The binder covers a patch of levodione reductase made mostly of loops and flanking helices, where hydrophobic and polar side chains mingle beside an arginine-rich stretch.

Target sequence: MRLKGARILVTGAGSGLGRCVARELAELGAHPILLGRRDATLQETLPQAPRAVLDHADEAAVAAFAAECPELDGMVLAAGELATGSVTGTDAATFDRMVASNLRGPWLICHHLGPRLREGASVVLVGSNIGLRPIPDSAAYCIAKAGLHMLAQVLALEWAPRSIRANAIAPGPMHTPMVEARLSRSSDPAADLSRLARVNPLQRLGRPEEVAALVLHLLSPESAWTTGAVIPIDGGAAGTFWP

The starting design is a three-helix minibinder of 77 residues: MSEDLVELLLFLLQYSAALVAEARRTGRPRAAAREYEREADRFREVDRDESDEEDLEAYDEFMEDMLEQMREFVRRS

This is the structural model for those sequences.
Amino acid sequence: MRLKGARILVTGAGSGLGRCVARELAELGAHPILLGRRDATLQETLPQAPRAVLDHADEAAVAAFAAECPELDGMVLAAGELATGSVTGTDAATFDRMVASNLRGPWLICHHLGPRLREGASVVLVGSNIGLRPIPDSAAYCIAKAGLHMLAQVLALEWAPRSIRANAIAPGPMHTPMVEARLSRSSDPAADLSRLARVNPLQRLGRPEEVAALVLHLLSPESAWTTGAVIPIDGGAAGTFWP
Amino acid sequence: MSEDLVELLLFLLQYSAALVAEARRTGRPRAAAREYEREADRFREVDRDESDEEDLEAYDEFMEDMLEQMREFVRRS
Repeated sequence: MRLKGARILVTGAGSGLGRCVARELAELGAHPILLGRRDATLQETLPQAPRAVLDHADEAAVAAFAAECPELDGMVLAAGELATGSVTGTDAATFDRMVASNLRGPWLICHHLGPRLREGASVVLVGSNIGLRPIPDSAAYCIAKAGLHMLAQVLALEWAPRSIRANAIAPGPMHTPMVEARLSRSSDPAADLSRLARVNPLQRLGRPEEVAALVLHLLSPESAWTTGAVIPIDGGAAGTFWP
Repeated sequence: MSEDLVELLLFLLQYSAALVAEARRTGRPRAAAREYEREADRFREVDRDESDEEDLEAYDEFMEDMLEQMREFVRRS
């Protein structure tokens, strides 16, 4: 049984991809531990799962959690934030917030929870395809996610003696309930389809379940030879001359 | 900011970047701006039904910024 009995820490578990991964882990008989900023959204994800409410950029909170955390078979670091701005149009506070949320937080989780990882554990960092190939008006986010991709490689190198693997995924945009609801009510499906064609060669948004499938694979022994990888999963957008 | 909102904003950023790239290739910046404004209006309407107040404030601020970026693109073109 794939991942049955595995204890997996999931950050950003209150919504989005982290929620999807946590739920799929539970369905497989794994034991997700949920981290996020709001108790209500963590309860909504899995009411019976252990959870902690904290900001992963708050080192004291992360350290306190780590002191009481059981041994882990893996981690999925899916929390993050987005702010817009060019290099010259982004103030230092916004830059610091993007680094804190998208890079420093995952760093602190790895720093304090790394000793809790069992030999043979697997860590998946959720980056972004625009951490591989930037777009305008997202400078601090792109830079922080590029740093996060490098962190996966650093961890793979450092944790190899413990047989711990570390990989990053770099997703493109996925369906949200907001996007899904809009598309299902479309009065002009041809315009909506044309819009979707511009985001990647496969001409659609990814589904969280499709991205979660890759995360589950990277957590499992089936990917035992994969470490230090930065894997785009974005319908081909970052890996081609698209558009 | 919820992860669901982050995903919507990432989509809108990448969609707008694709429109600008096409407009530069074809020389049609005003058509790109009009298309973006129409889609932004549609997404603004849907998001309000599904979102809490903090997310709506972040979304409104994002949309104002993106519309201004698109207007600036037209002015420079």

Every structure and binding verdict here comes from computation, not experiment. Each step edits the incumbent, the best design so far. Numbered residues belong to the target unless marked as the binder's, while "position" always refers to the binder.

## Step 1: Positions 10 and 25

The edits are L to E at position 10 and R to M at position 25, both in helix 1. Binder L10 rests against L82 and Y141, while binder R25 has no lasting target contact.

I'd call the pair a predicted winner for binding, and both edits carry forward. The glutamate keeps the packing and adds hydrogen bonds to S128 and Y141. The methionine makes no stable contact, so those bonds are the likelier cause, though neither edit is tested alone.

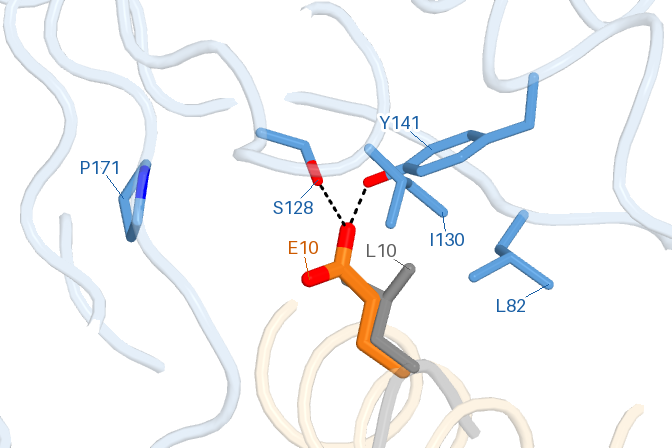
L to E at position 10, with the old side chain gray, the new one orange, and target residues including L82, S128 and Y141 blue. Here and below, any dashes link polar atoms that lie close in one sampled model; the text counts only contacts that most of the models share.

## Step 2: Positions 9 and 45

Next come L to Y at position 9 and E to Q at position 45. Binder L9 leans on L82, and binder E45, in helix 2, grazes R185.

For this pair, predicted binding is lower, so the incumbent stays. Tyrosine still meets L82 and glutamine hydrogen-bonds to R185, but binder E10 loses its L82 contact. The larger ring may crowd its neighbor, or the lost negative charge may matter.

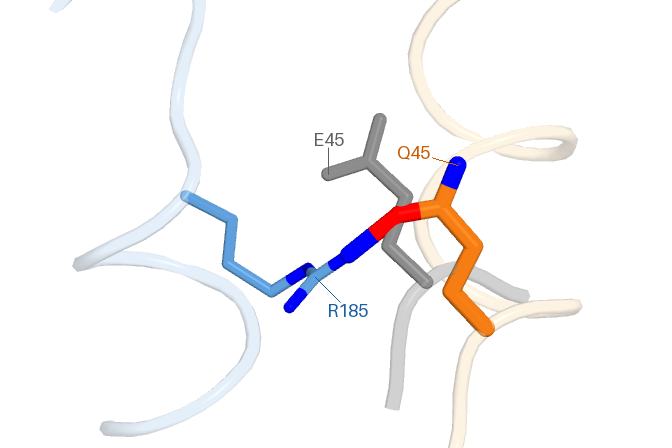
E to Q at position 45, beside target R185.

## Step 3: Position 54

The edit is E to W at position 54, in helix 3, where the incumbent's glutamate has no consistent target partner.

With tryptophan in place, the modelled binder appears to match the incumbent, and the edit is not kept. The ring lies against R38, a contact that seems to add little.

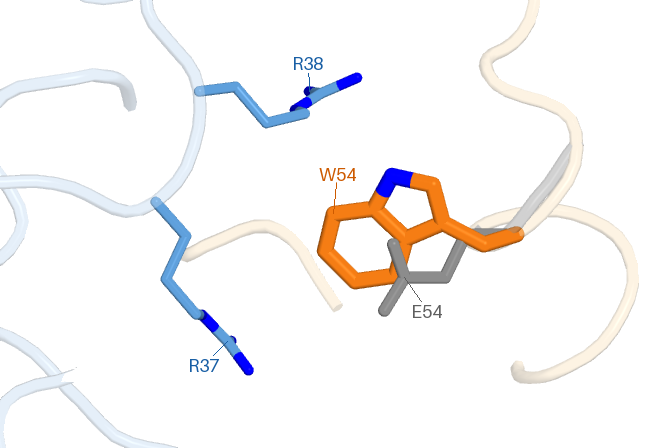
E to W at position 54, with target R37 and R38.

## Step 4: Position 10

E to Q at position 10 replaces the glutamate that touches L82 and hydrogen-bonds to S128 and Y141.

If I had to sum up the prediction in a word, it'd be worse, so glutamate stays. Glutamine keeps the Y141 bond but loses the one to S128. The side chains are similar in size, which suggests that a carboxylate suits these two hydroxyls better than an amide does.

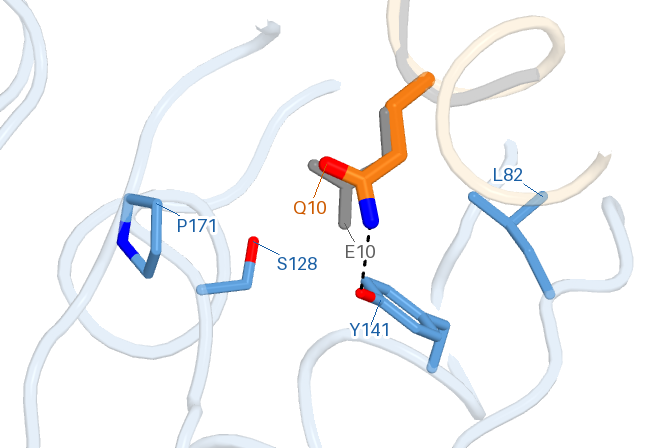
E to Q at position 10, with target L82, S128 and Y141.

## Step 5: Positions 14 and 35

This step pairs Q to K at position 14 with E to D at position 35. Binder Q14 hydrogen-bonds to N129 and contacts I135 and P173. Binder E35, in helix 2, forms a salt bridge with R195.

The prediction for these edits: likely a poorer binder than the incumbent, so neither is kept. Both polar links survive, but lysine loses I135. A charge among hydrophobic neighbors may be costly, although the shorter acid could also contribute.

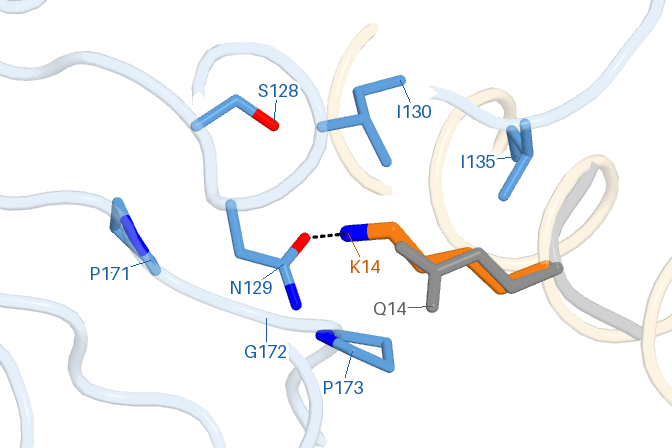
Q to K at position 14, with target N129, I135 and P173.

## Step 6: Position 10

E to Y at position 10 puts an aromatic ring where glutamate engages L82, S128 and Y141.

I'd call this a loser for predicted binding, and the incumbent stands. Tyrosine hydrogen-bonds to S128 and N129 and reaches I130, G172 and P173, but leaves L82 and Y141. Binder E7 also loses G16 and L17, so the ring may shift how helix 1 sits.

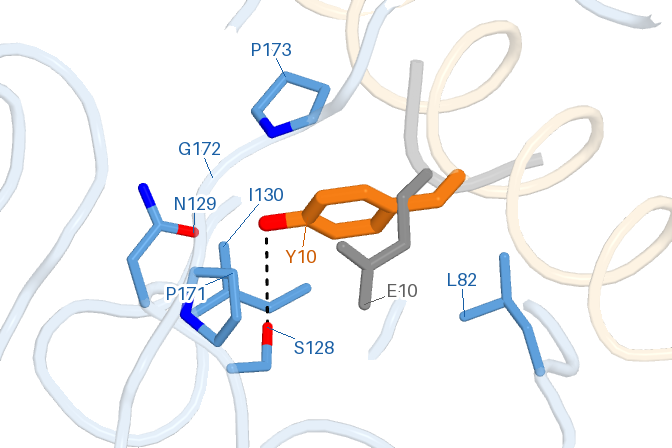
E to Y at position 10, with target S128, N129, I130 and P173.

## Step 7: Position 22

E to A at position 22, late in helix 1, removes an acid that forms salt bridges with R195 and R198.

For this edit, computed binding is far lower, and it is dropped. Alanine holds neither arginine. Pairing charges with this basic stretch probably anchors that end of the helix.

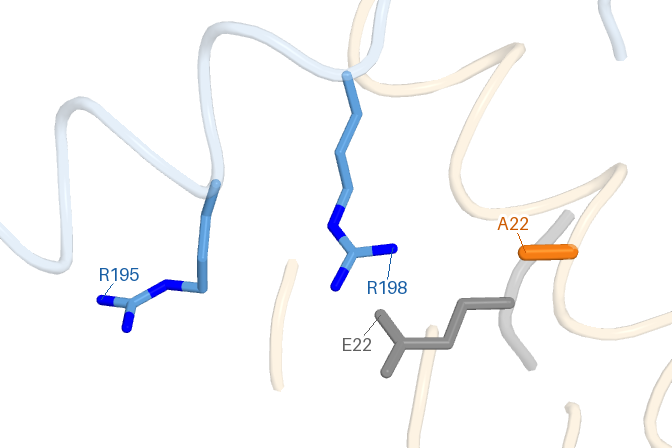
E to A at position 22, with target R195 and R198.

## Step 8: Positions 5 and 40

The edits are L to Q at position 5 and A to K at position 40. Binder L5 only brushes M178, and binder A40, in helix 2, has no regular target contact.

With both in place, the binder is predicted to fall far short of the incumbent, which stays. No reliable bound arrangement emerges, so contacts cannot explain the loss or assign it to either edit.

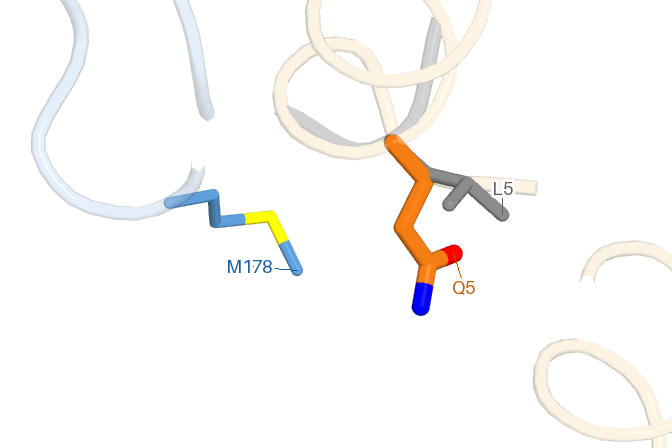
L to Q at position 5, with target M178.

## Step 9: Position 45

E to D at position 45 shortens an acid that just reaches R185.

In a word, the predicted effect is neutral, and glutamate is retained. Aspartate keeps both the charge and the glancing contact, which probably explains why little changes.

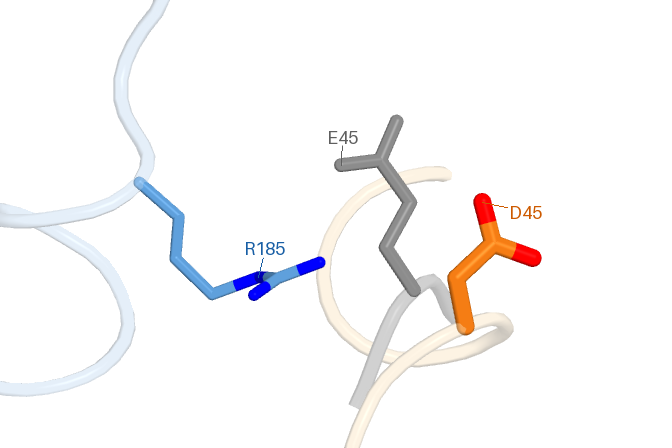
E to D at position 45, beside target R185.

## Step 10: Positions 2 and 3

Near the binder's N terminus come S to Y at position 2 and E to F at position 3. Binder S2 skims target S15, while binder E3 hydrogen-bonds to that serine and nestles against G12 and A79.

The forecast for these two rings: likely a poorer binder than the incumbent, so both are discarded. Each grazes M178, and position 3 loses its hydrogen bonds and close packing. Phenylalanine may be too bulky for these loops, though its effect is not isolated.

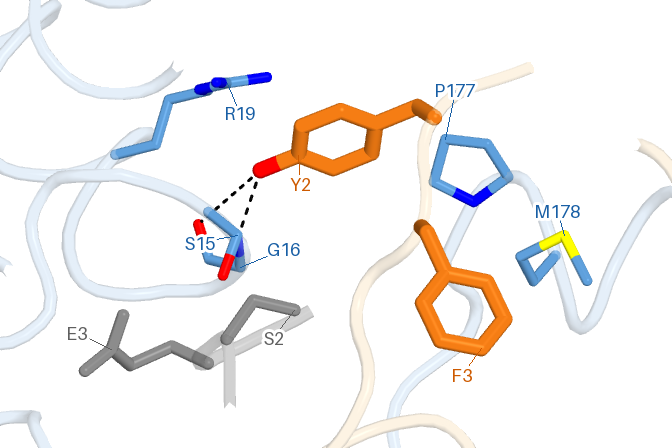
S to Y at position 2 and E to F at position 3, with the old binder overlaid on the new pose, near target S15 and M178.

## Step 11: Position 10

E to A at position 10 trims away the carboxylate that bonds to S128 and Y141.

I'd call alanine a predicted loser, and glutamate remains. Those bonds vanish, leaving faint contact with L82 and P173. Together with leucine, glutamine and tyrosine, this suggests that the site rewards engaging both hydroxyls at once.

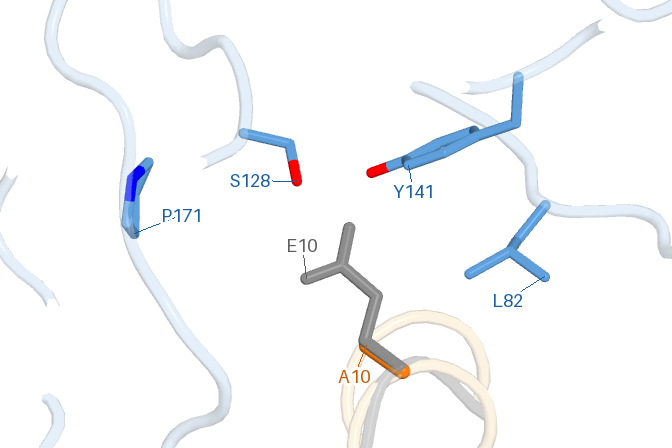
E to A at position 10, with target L82, S128 and Y141.

## Step 12: Position 7

The edit is E to M at position 7. Binder E7 lies against G16, M174 and T176 and hydrogen-bonds to the L17 backbone.

For methionine, expected binding is steady, so the incumbent holds. The packing survives without the hydrogen bond, and binder R42 and V46 pick up R185. A flexible side chain that fills this space may be enough.

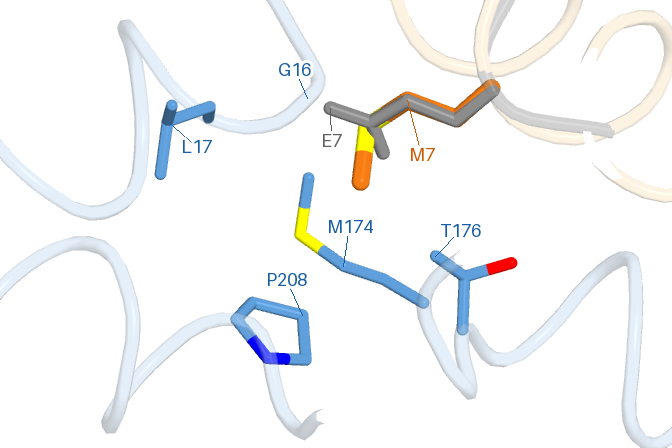
E to M at position 7, with target G16, L17, M174 and T176.

## Step 13: Position 15

Y to S at position 15, midway along helix 1, removes a tyrosine that presses on R195 and hydrogen-bonds to it and D192.

With serine in place, the modelled binder appears to outbind the incumbent, and replaces it. Only a hydrogen bond to R195 remains, so the contacts do not explain the gain. Perhaps the ring fits awkwardly against these charged residues.

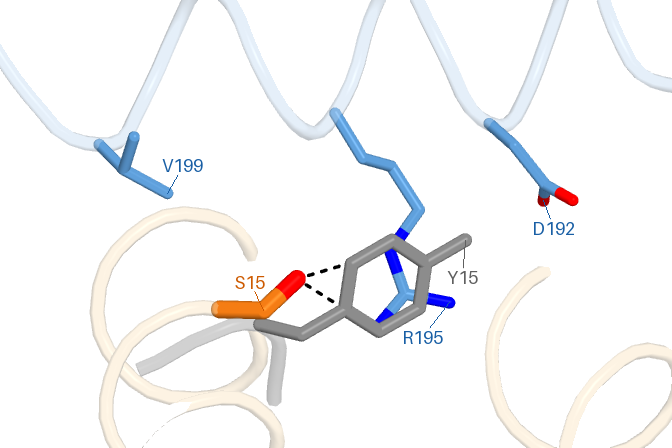
Y to S at position 15, with target D192, R195 and V199.

## Step 14: Positions 7 and 12

This step combines E to Y at position 7 with L to W at position 12. Binder E7 contacts G16, L17, M174 and T176, and binder L12 touches R182.

Summed up in a word, the prediction is worse, and by a wide margin, so neither edit survives. Tyrosine loses G16 and the L17 backbone bond, tryptophan stays on R182, and binder D4 lets go of target S15. Either ring, or both, may push helix 1 out of place.

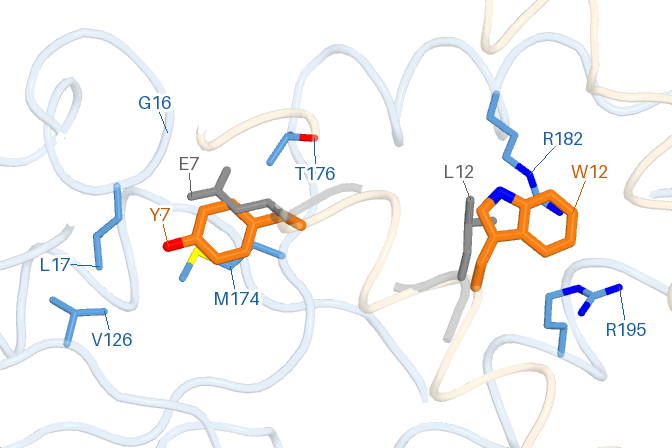
E to Y at position 7 and L to W at position 12, with target L17, M174, T176 and R182.

## Step 15: Position 3

E to Q at position 3 neutralizes the residue that sits against G12 and A79 and hydrogen-bonds to target S15.

Glutamine in the binder: likely better than the incumbent by prediction, so it carries forward. It keeps the packing and its backbone bond, while its side chain now bonds to the G80 backbone instead of target S15. An amide can donate a hydrogen bond to a backbone carbonyl, which may suit this loop.

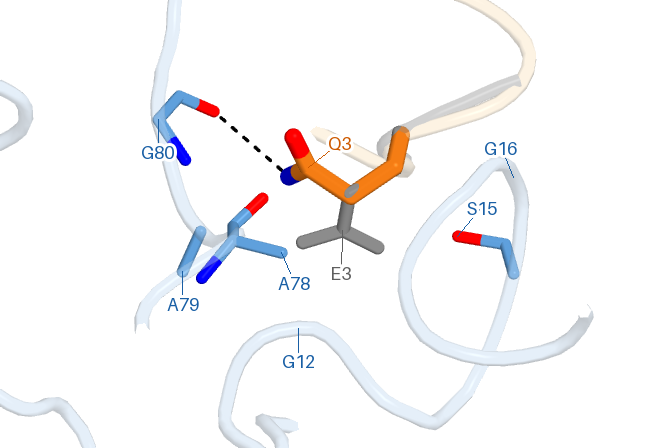
E to Q at position 3, with target G12, S15, A79 and G80.

## Step 16: Position 15

S to Y at position 15 restores the starting residue. In the incumbent, the binder's serine only skims L196 and V199.

I'd call the reversal a loser for computed binding, and it is set aside. Tyrosine again bonds to D192 and R195, while binder E50 loses a salt bridge with R185. As in step 13, the ring seems unhelpful in this arrangement despite its extra contacts.

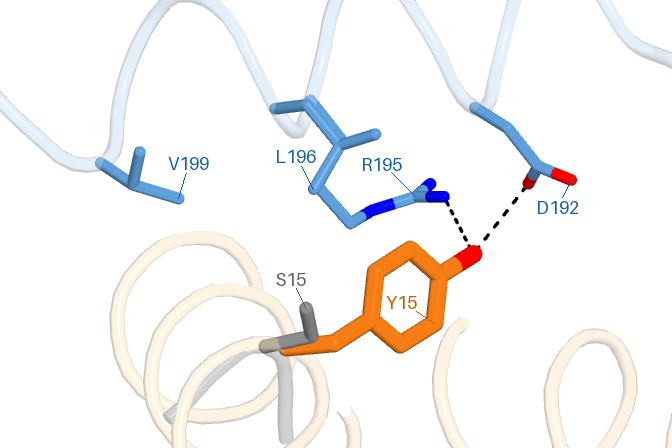
S to Y at position 15, with target D192, R195, L196 and V199.

## Step 17: Positions 15 and 65

Now S to Y at position 15 comes with D to Y at position 65. Binder S15 lightly touches L196 and V199, and binder D65, in helix 3, hydrogen-bonds to T84.

For this pair, predicted binding is higher, and both edits are kept. Binder Y65 spreads over T84, G85 and D137 and hydrogen-bonds to D137. Since the position 15 edit loses on its own, position 65 probably drives the gain. However, binder Y15 now settles against L196 and V199, so the two may cooperate.

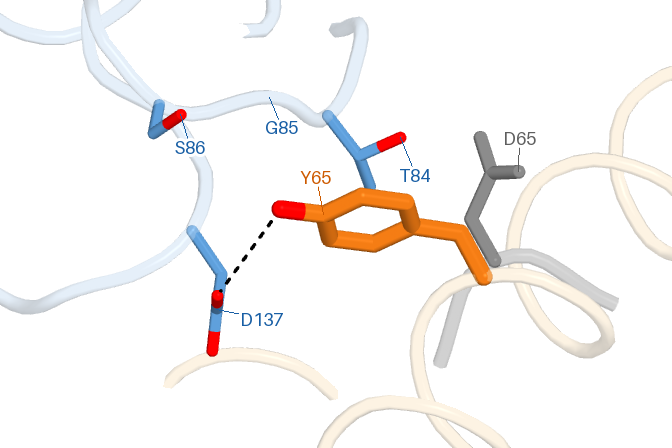
D to Y at position 65, with target T84, G85 and D137.

## Step 18: Positions 14 and 15

The edits are Q to E at position 14 and Y to I at position 15. Binder Q14 bonds to N129 amid I130, I135 and P173, while binder Y15 covers L196 and V199.

With both in place, the binder is expected to underperform the incumbent badly, and neither is kept. Glutamate holds N129 and P173 but loses I130 and I135, while isoleucine trades L196 for R195. As in step 5, a charge at position 14 may be unwelcome, but a second edit again clouds the cause.

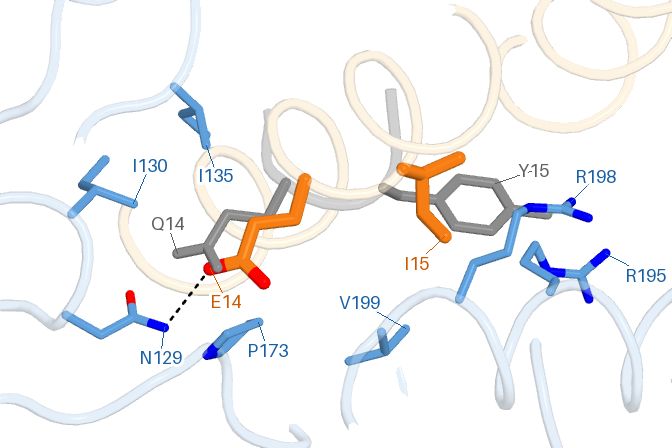
Q to E at position 14 and Y to I at position 15, with target N129, I130, I135, R195 and V199.

## What the target favors

The best design overall comes from step 17: MSQDLVELLEFLLQYSAALVAEARMTGRPRAAAREYEREADRFREVDRDESDEEDLEAYDEFMEYMLEQMREFVRRS

It differs from the start by binder Q3, E10, M25 and Y65, and is predicted to bind far better, with a confidently modelled interface.

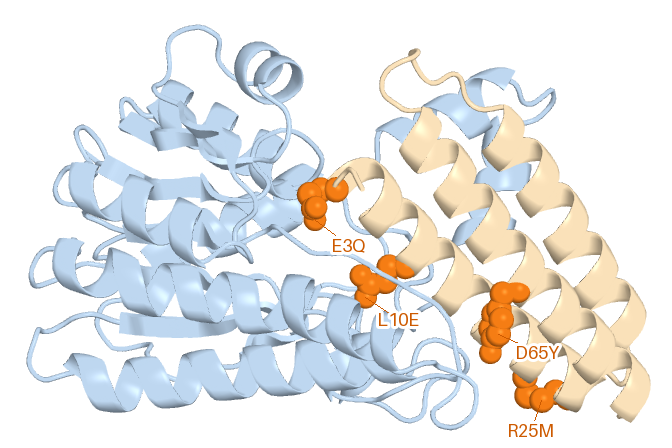
The whole final complex, with the target pale blue, the binder pale orange, and side chains that differ from the start as orange spheres.

The predictions favor an interface carried by helix 1. Glutamine at position 3 suits the loop backbone around G80, glutamate at 10 engages both S128 and Y141, and an acid at 22 meets the arginine-rich stretch. Neutral glutamine seems preferable at 14, though that evidence comes from paired edits. On helix 3, tyrosine at 65 adds packing and a bond to D137. Position 15 depends on context: serine beats tyrosine when position 65 is aspartate, but is untested alongside binder Y65.

The predictions tolerate methionine at position 7, aspartate at 45 and tryptophan at 54. They argue against removing the acids at 10 and 22 and, less certainly, against a charge at 14, large rings at 2, 3, 7, 9 and 12, or glutamine at 5 combined with lysine at 40.